# Side-chain swaps in a minibinder against a Sporichthya monooxygenase

The target is antibiotic biosynthesis monooxygenase from Sporichthya.

Target sequence: MAVTEKAELQVAEDKADEFEDVLTKAADLVLVPGGCRSLQVGRGIERPNVFLLTVSWDSVEHHNTWRETPAFAEFVGLIKEYLTGPTGMEHFGPLLDR

Starting minibinder: SWRAQPEALKRQFMDVARRIARELGEEVTDNEADNLFWFFMMDFYVENAEKVKILKSAVELLAEMSGEDLEDLIEESAREIVRLFLEQRRRR

Predicted structure:
Amino acid sequence: MAVTEKAELQVAEDKADEFEDVLTKAADLVLVPGGCRSLQVGRGIERPNVFLLTVSWDSVEHHNTWRETPAFAEFVGLIKEYLTGPTGMEHFGPLLDR
Amino acid sequence: SWRAQPEALKRQFMDVARRIARELGEEVTDNEADNLFWFFMMDFYVENAEKVKILKSAVELLAEMSGEDLEDLIEESAREIVRLFLEQRRRR
Repeated sequence: MAVTEKAELQVAEDKADEFEDVLTKAADLVLVPGGCRSLQVGRGIERPNVFLLTVSWDSVEHHNTWRETPAFAEFVGLIKEYLTGPTGMEHFGPLLDR
Repeated sequence: SWRAQPEALKRQFMDVARRIARELGEEVTDNEADNLFWFFMMDFYVENAEKVKILKSAVELLAEMSGEDLEDLIEESAREIVRLFLEQRRRR
């Protein structure tokens, strides 16, 4: 069953502008063929140091498989130093798509 | 073999993280504990990037550690990660 991943990435306030550039350049590593249907990246308006990844996967298992790939390791290598703490991540099933 | 048992590693970390949270007077949900595990894995990937690239498996690299060394790494990492998380959650 297709799922939507929500992942919140929190960074230091004085690094947020820099991280915006880093994250947008790293986004294609999430879009690796084999299960990822789409990716949206957003930056918090009320909390400008929080970033949102919204990813459509063919299943939770496809997301888990991506985490075992070199693309995931490369993605982590680009973003991890900016993170101030654990990501807020969870999956949602589809309900309505207009 | 460790490649066949990623769930055992995850379970071990999550159990330790829940215990540490309770020692600090807090609770974490299953989803929260899962997220803390992935933050630990991200740390491990970064600190061991060359070896992970060669083995193509962070789980296999962790499996090469002695059980005592793995337990120590998990305990030390989980204490820092849980502390960061609880501080983060408190600010929300």

All structures and binding effects described here are computed, not measured.

Mutant 1. With phenylalanine in place of the binder's Trp38 and methionine in place of its Ile81, the complex is predicted to form far less readily. The smaller ring at 38, on helix 2, still rests against the target's Arg67 and Phe72 and adds Met89. Position 81, on helix 4, only grazes target Pro86 either way. These contacts don't explain the drop.

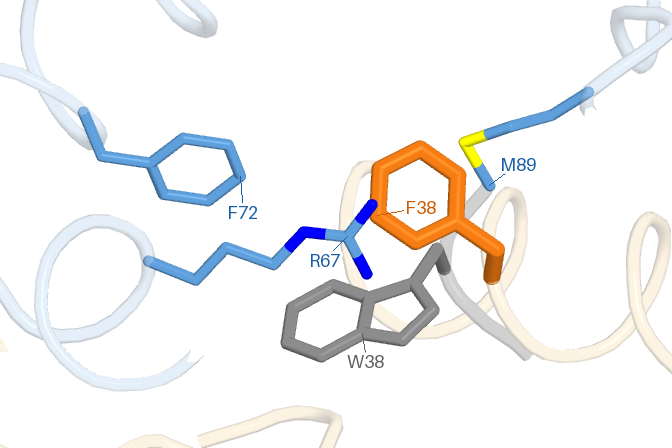
Phenylalanine (orange) in place of binder Trp38 (gray), with the target's Arg67, Phe72 and Met89 in blue. Each close-up shows one of several predicted models, with close polar atoms joined by dashes; the text counts only contacts that most of the models share.

Mutant 2. Modelling asparagine in place of the binder's Asp43 suggests essentially unchanged binding. This helix 2 residue trades its salt bridge with target Lys80 for a hydrogen bond, so a neutral polar partner seems adequate for the lysine. Binder Tyr45 also loses its contacts with target Arg67 and Phe72. The starting design stays.

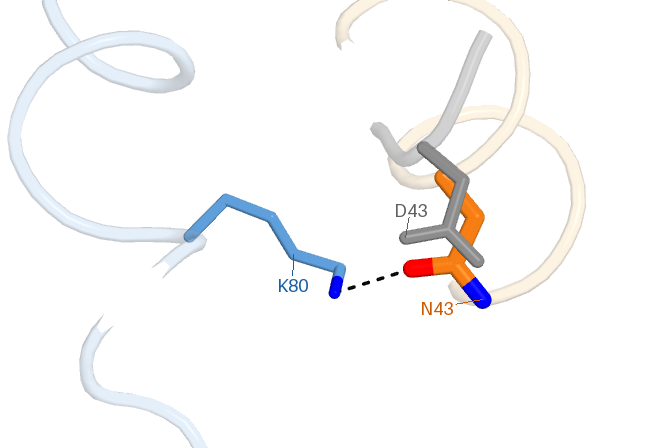
Asparagine in place of binder Asp43, beside target Lys80.

Mutant 3. A quick look at leucine in place of the binder's Phe39: it seems to hurt predicted binding badly. The original ring reaches from helix 2 to the target's Lys80, Leu83, Gly85 and Pro86, and with leucine the binder cannot be placed reliably. That patch probably needs a broader, flatter side chain, and Phe39 remains.

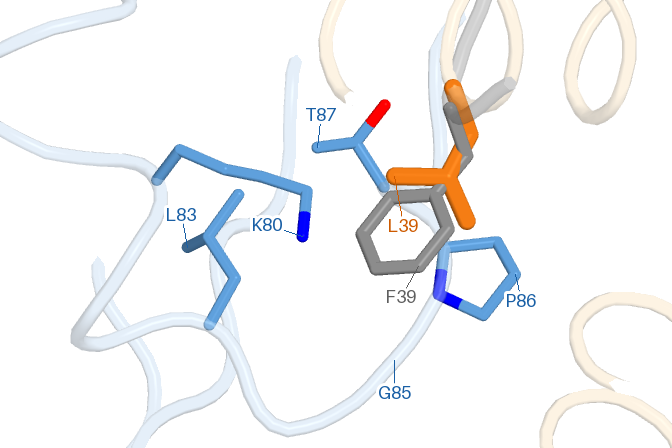
Leucine in place of binder Phe39, laid onto the earlier pose, near target Lys80, Leu83, Gly85 and Pro86.

Mutant 4. With isoleucine in place of the binder's Tyr45, the modelled interface is plausibly more stable. This helix 2 position gives up a hydrogen bond to the backbone of target Arg67, keeps target Phe72 and Val76, and adds Ala73. Binder Gln88 also loses its bond to the backbone of target Pro86. A compact hydrophobic fit against the target's helix apparently outweighs both losses, and this becomes the best design so far.

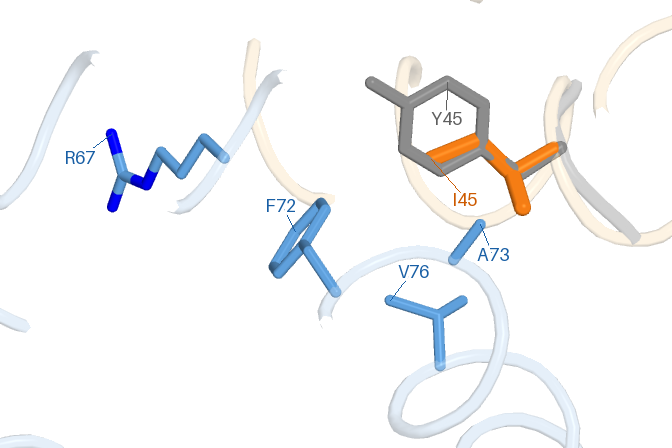
Isoleucine in place of binder Tyr45, with target Arg67, Phe72, Ala73 and Val76.

Mutant 5. Methionine in place of the binder's Ile81, now on its own, compromises predicted affinity. The glancing contact with target Pro86 disappears, while binder Gln88 picks up a hydrogen bond to the backbone of target Thr84. Branched isoleucine may hold helix 4 in position better than flexible methionine does. The swap is dropped, and it may account for part of the loss in mutant 1.

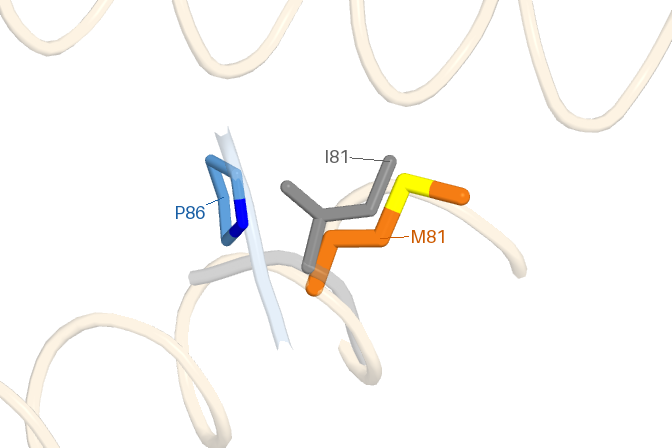
Methionine in place of binder Ile81, near target Pro86.

Mutant 6. If you put phenylalanine in place of Met42 and glutamine in place of Arg92 in this binder, predicted binding goes down sharply. On helix 2, the new ring keeps methionine's contacts with target Val76 and Lys80 and adds Phe72. At the binder's tail, glutamine removes a positive charge near target Arg47 and just brushes Gln10. Both look reasonable, so the contacts leave the loss unexplained. Neither is kept.

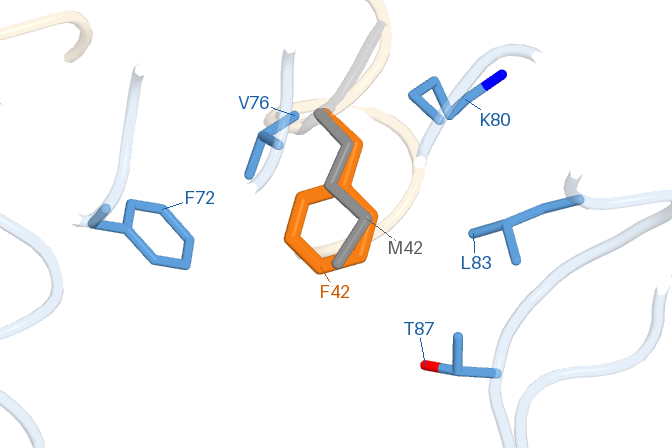
Phenylalanine in place of binder Met42, facing target Phe72, Val76 and Lys80.

Mutant 7. With isoleucine in place of the binder's Phe39 and valine in place of its Gln88, the complex is expected to form much less readily, and no dependable arrangement emerges. Valine's side chain cannot make the hydrogen bond that Gln88, on helix 4, offers target Gln10. Given mutant 3, though, losing the ring at 39 could be enough by itself. Both swaps are discarded.

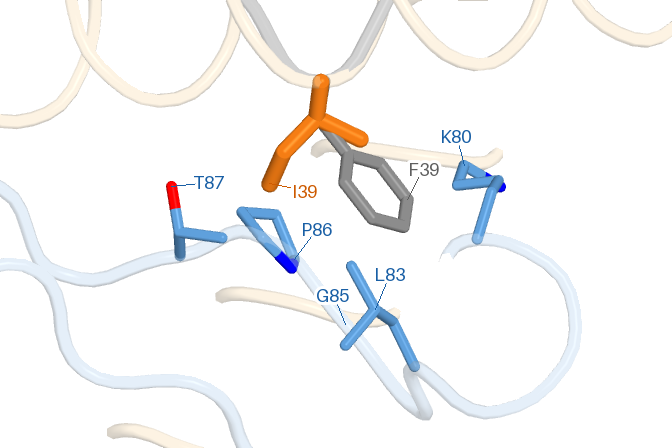
Isoleucine in place of binder Phe39, laid onto the earlier pose, near target Lys80, Leu83, Gly85 and Pro86.

Mutant 8. Modelling tyrosine in place of the binder's Ile45 and asparagine in place of its Gln88 suggests far poorer binding. The restored tyrosine touches target Ala73 and Val76 but loses Phe72. Asparagine, one carbon shorter than glutamine, drops the hydrogen bond to target Gln10 and merely skims Thr84 and Gly85. Undoing the earlier gain probably contributes, and shorter reach at 88 may too. Mutant 4 remains the best design so far.

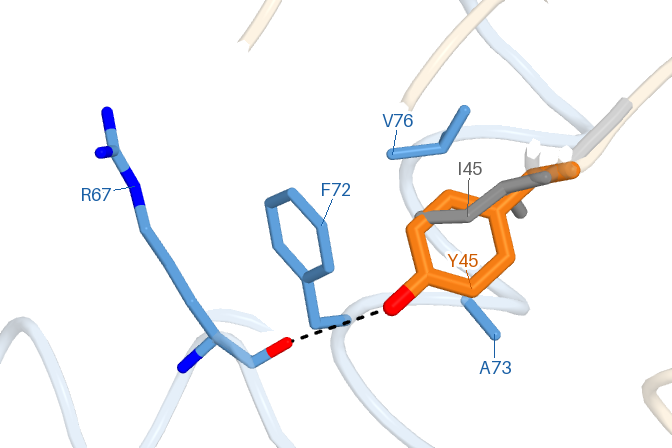
Tyrosine in place of binder Ile45, with target Arg67, Phe72, Ala73 and Val76.

Mutant 9. A quick look at valine in place of the binder's Phe44 and threonine in place of its Ile54: the pair seems to help predicted binding. Position 44, on helix 2, has no lasting target contact before or after, whereas loop position 54 newly settles against target Pro70. Binder Val46 gains target Val76, binder Leu55 gains target Arg67, and binder Gln88 again bonds to the backbone of target Pro86, though binder Trp38 loses target Phe72. The binder may be seating itself a little differently. Both swaps carry forward, their separate effects unknown.

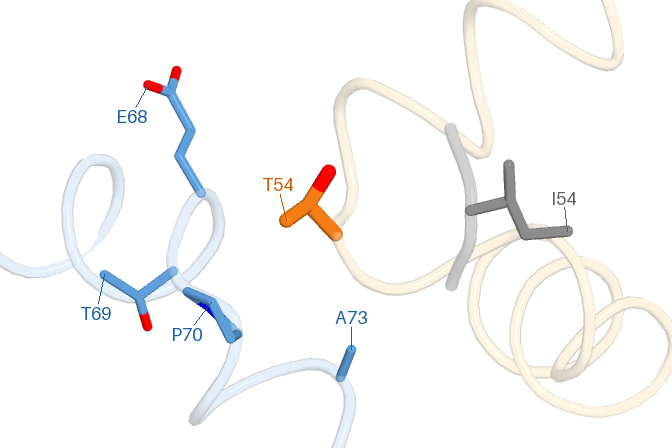
Threonine in place of binder Ile54, with the old binder laid onto the new pose, near target Glu68, Thr69, Pro70 and Ala73.

Mutant 10. With lysine in place of the binder's Leu84 and asparagine in place of its Arg91, both on helix 4, the modelled interface is plausibly as stable as before. Lysine still lies against target Gly85, perhaps using its hydrocarbon stem as leucine's stand-in. Position 91 loses only a faint touch on target Gln10. Mutant 9 stays the best design so far.

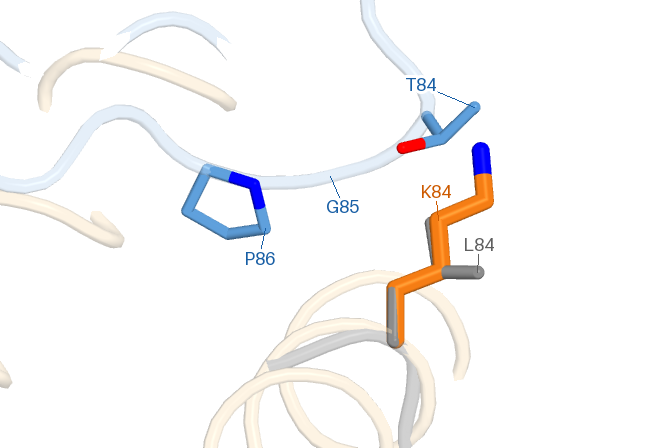
Lysine in place of binder Leu84, beside target Thr84, Gly85 and Pro86.

Mutant 11. Glutamate in place of the binder's Asn35, together with isoleucine in place of its Leu84, severely compromises predicted affinity. On helix 2, Asn35 hydrogen-bonds to the backbone of target Met89, and glutamate exchanges that bond for a salt bridge with target Arg67. Position 84 loosens against target Gly85, and binder Gln88 loses its bond to target Pro86. The new charge pair apparently cannot make up for these losses, and neither swap stays.

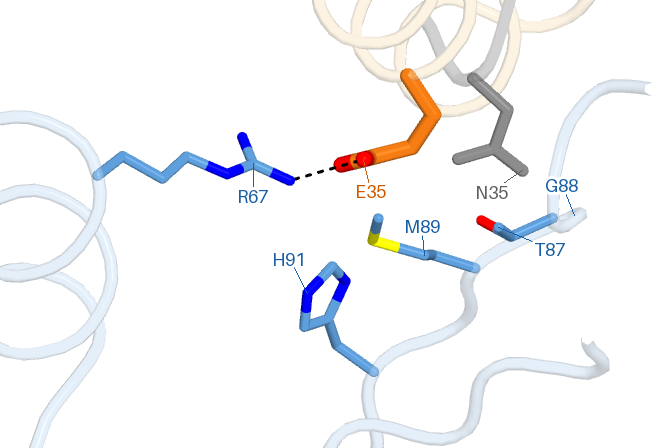
Glutamate in place of binder Asn35, near target Arg67, Thr87 and Met89.

Mutant 12. If you put lysine in place of Leu73 in this binder, predicted binding stays about where it is. Neither side chain at this helix 4 position engages the target steadily, which likely explains the tolerance. Binder Trp38 regains target Phe72 with no evident benefit, and the swap is not adopted.

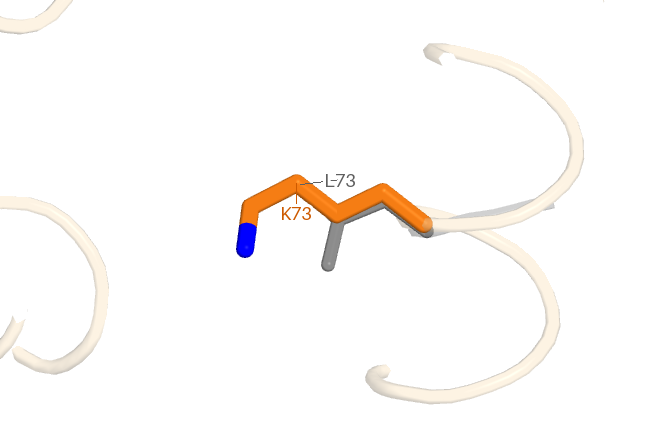
Lysine in place of binder Leu73, with no target residue close enough to draw.

Mutant 13. With tyrosine in place of both Phe85 and Arg92 of the binder, the complex is predicted to form less readily. The ring at 85, on helix 4, still covers target Pro86. Tyrosine at 92 leans on target Arg47, relieving the like-charge pairing but forfeiting arginine's salt bridge to target Glu8. Either that lost bridge or the added hydroxyl at 85 could be responsible, and both swaps are dropped.

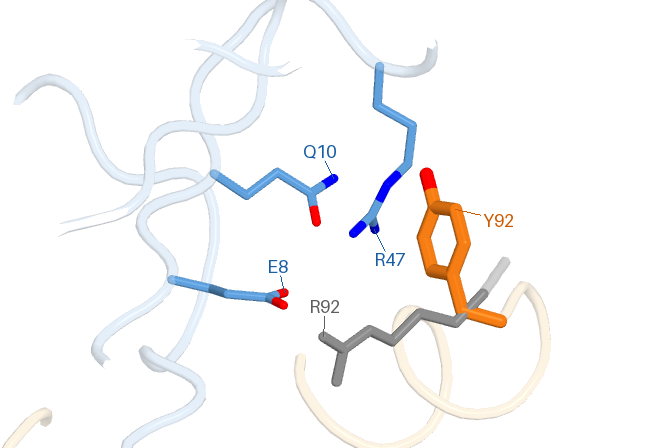
Tyrosine in place of binder Arg92, with target Glu8, Gln10 and Arg47.

Mutant 14. Modelling leucine in place of the binder's Pro6 and alanine in place of its Leu36 suggests better binding. Position 6, on helix 1, has no steady target contact in either form, and alanine on helix 2 only grazes target Pro86, where leucine sat snugly. The gains lie elsewhere: binder Trp2 meets target Glu68, binder Asn35 bonds to the backbone of target Thr87, and binder Trp38 recovers target Phe72. Removing proline may steady helix 1, or trimming position 36 may let helix 2 settle. The pair gives the new best design so far.

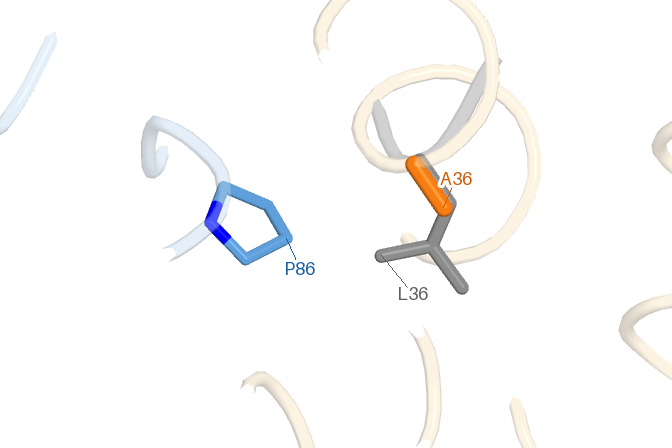
Alanine in place of binder Leu36, beside target Pro86.

Mutant 15. A quick look at arginine in place of the binder's Asn35 and phenylalanine in place of its Ile45: predicted binding seems to suffer greatly. Asn35 was bonded to the target backbone at Thr87 and Met89, and Ile45 fitted against target Phe72, Ala73 and Val76. Now the binder's placement is uncertain. Either bulkier side chain could crowd its site, and neither is kept.

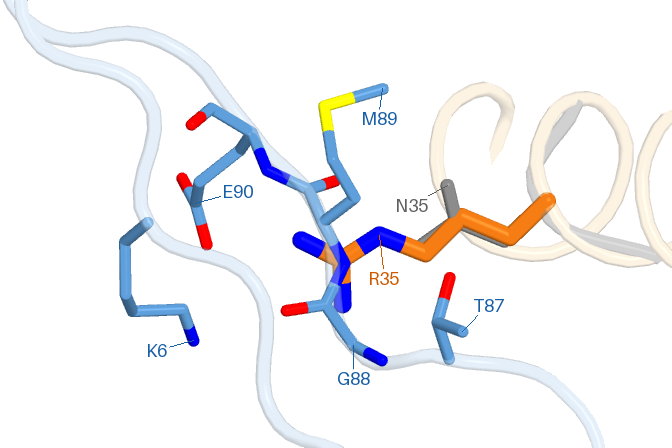
Arginine in place of binder Asn35, laid onto the earlier pose, near target Thr87, Gly88, Met89 and Glu90.

Mutant 16. With serine in place of the binder's Asn35 and phenylalanine in place of its Trp38, the modelled interface is plausibly much less stable. Serine keeps the hydrogen bond to target Thr87 but loses Met89, presumably for lack of reach. Phenylalanine again touches target Arg67, Phe72 and Met89. It has now featured in two large drops, although never alone, so its share is unclear. Both swaps are left behind.

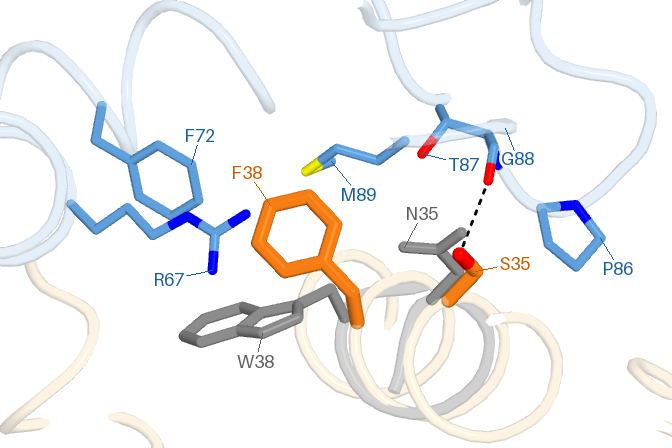
Phenylalanine in place of binder Trp38 and serine in place of Asn35, with target Arg67, Phe72, Thr87 and Met89.

Mutant 17. Glutamine in place of the binder's Trp38, along with methionine in place of its Val46, compromises predicted affinity. Glutamine hydrogen-bonds to target Arg67 but gives up the ring's packing against that residue and Phe72. Further along helix 2, methionine keeps target Lys80 while leaving Val76 for Glu81. Both swaps sacrifice hydrophobic contact, a likely cause of the loss, and neither carries forward.

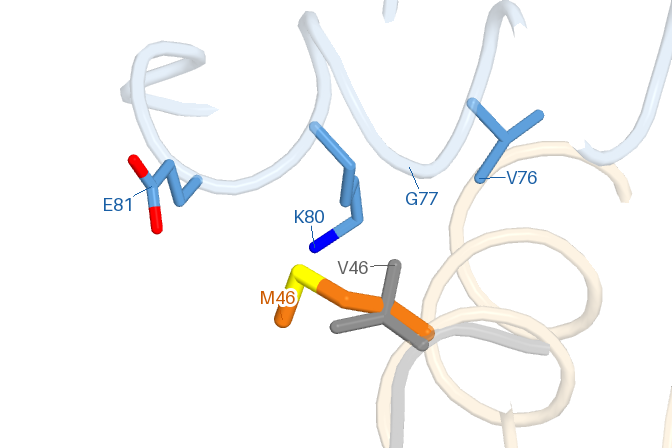
Methionine in place of binder Val46, with target Val76, Gly77, Lys80 and Glu81.

Mutant 18. If you put asparagine in place of the binder's Asp43, this time in the best design so far, predicted binding roughly stays put. As in mutant 2, a hydrogen bond to target Lys80 replaces the salt bridge, suggesting again that the charge is dispensable. Aspartate is retained.

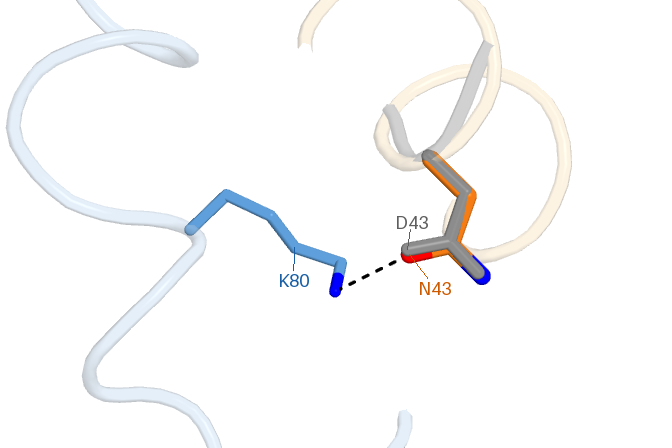
Asparagine in place of binder Asp43, next to target Lys80.

The best design overall is mutant 14, predicted to bind far better than the start. It carries leucine in place of Pro6, alanine in place of Leu36, valine in place of Phe44, isoleucine in place of Tyr45 and threonine in place of Ile54.

Final sequence: SWRAQLEALKRQFMDVARRIARELGEEVTDNEADNAFWFFMMDVIVENAEKVKTLKSAVELLAEMSGEDLEDLIEESAREIVRLFLEQRRRR

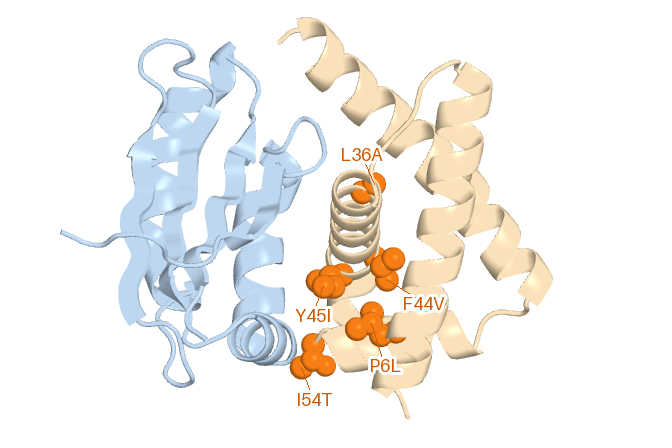
The final complex, with the target pale blue, the binder pale orange and side chains that differ from the start as orange spheres.

So what does this target want? The predictions favor a largely hydrophobic face on binder helix 2. The clearest preferences, each backed by a single swap, are phenylalanine at 39 against target Lys80, Leu83, Gly85 and Pro86, and compact isoleucine at 45 against target Phe72, Ala73 and Val76. Paired swaps also support keeping binder Trp38 on target Arg67 and Phe72, and binder Met42 and Val46 on target Val76 and Lys80.

Around that face, the predictions favor amides that reach the target's backbone: binder Asn35 to target Thr87 and Met89, and binder Gln88 to target Pro86. Binder Asn31 also bonds to target Met89, but is never varied. On helix 4, the favored design keeps Ile81 and Phe85 against target Pro86, while the binder's terminal Arg92 pairs with target Glu8. Binder Trp2 and Arg3 meet target Glu68, and binder Thr54 meets target Pro70.

There seems to be room for either aspartate or asparagine at binder position 43, and for polar residues at 73, 84 and 91. The predictions argue against removing the ring at 39, putting one at 45 or using methionine at 81, and more tentatively against changing the length or charge of the amides at 35 and 88. Extra contacts alone are a poor guide, since several mutants gain one and still lose predicted affinity.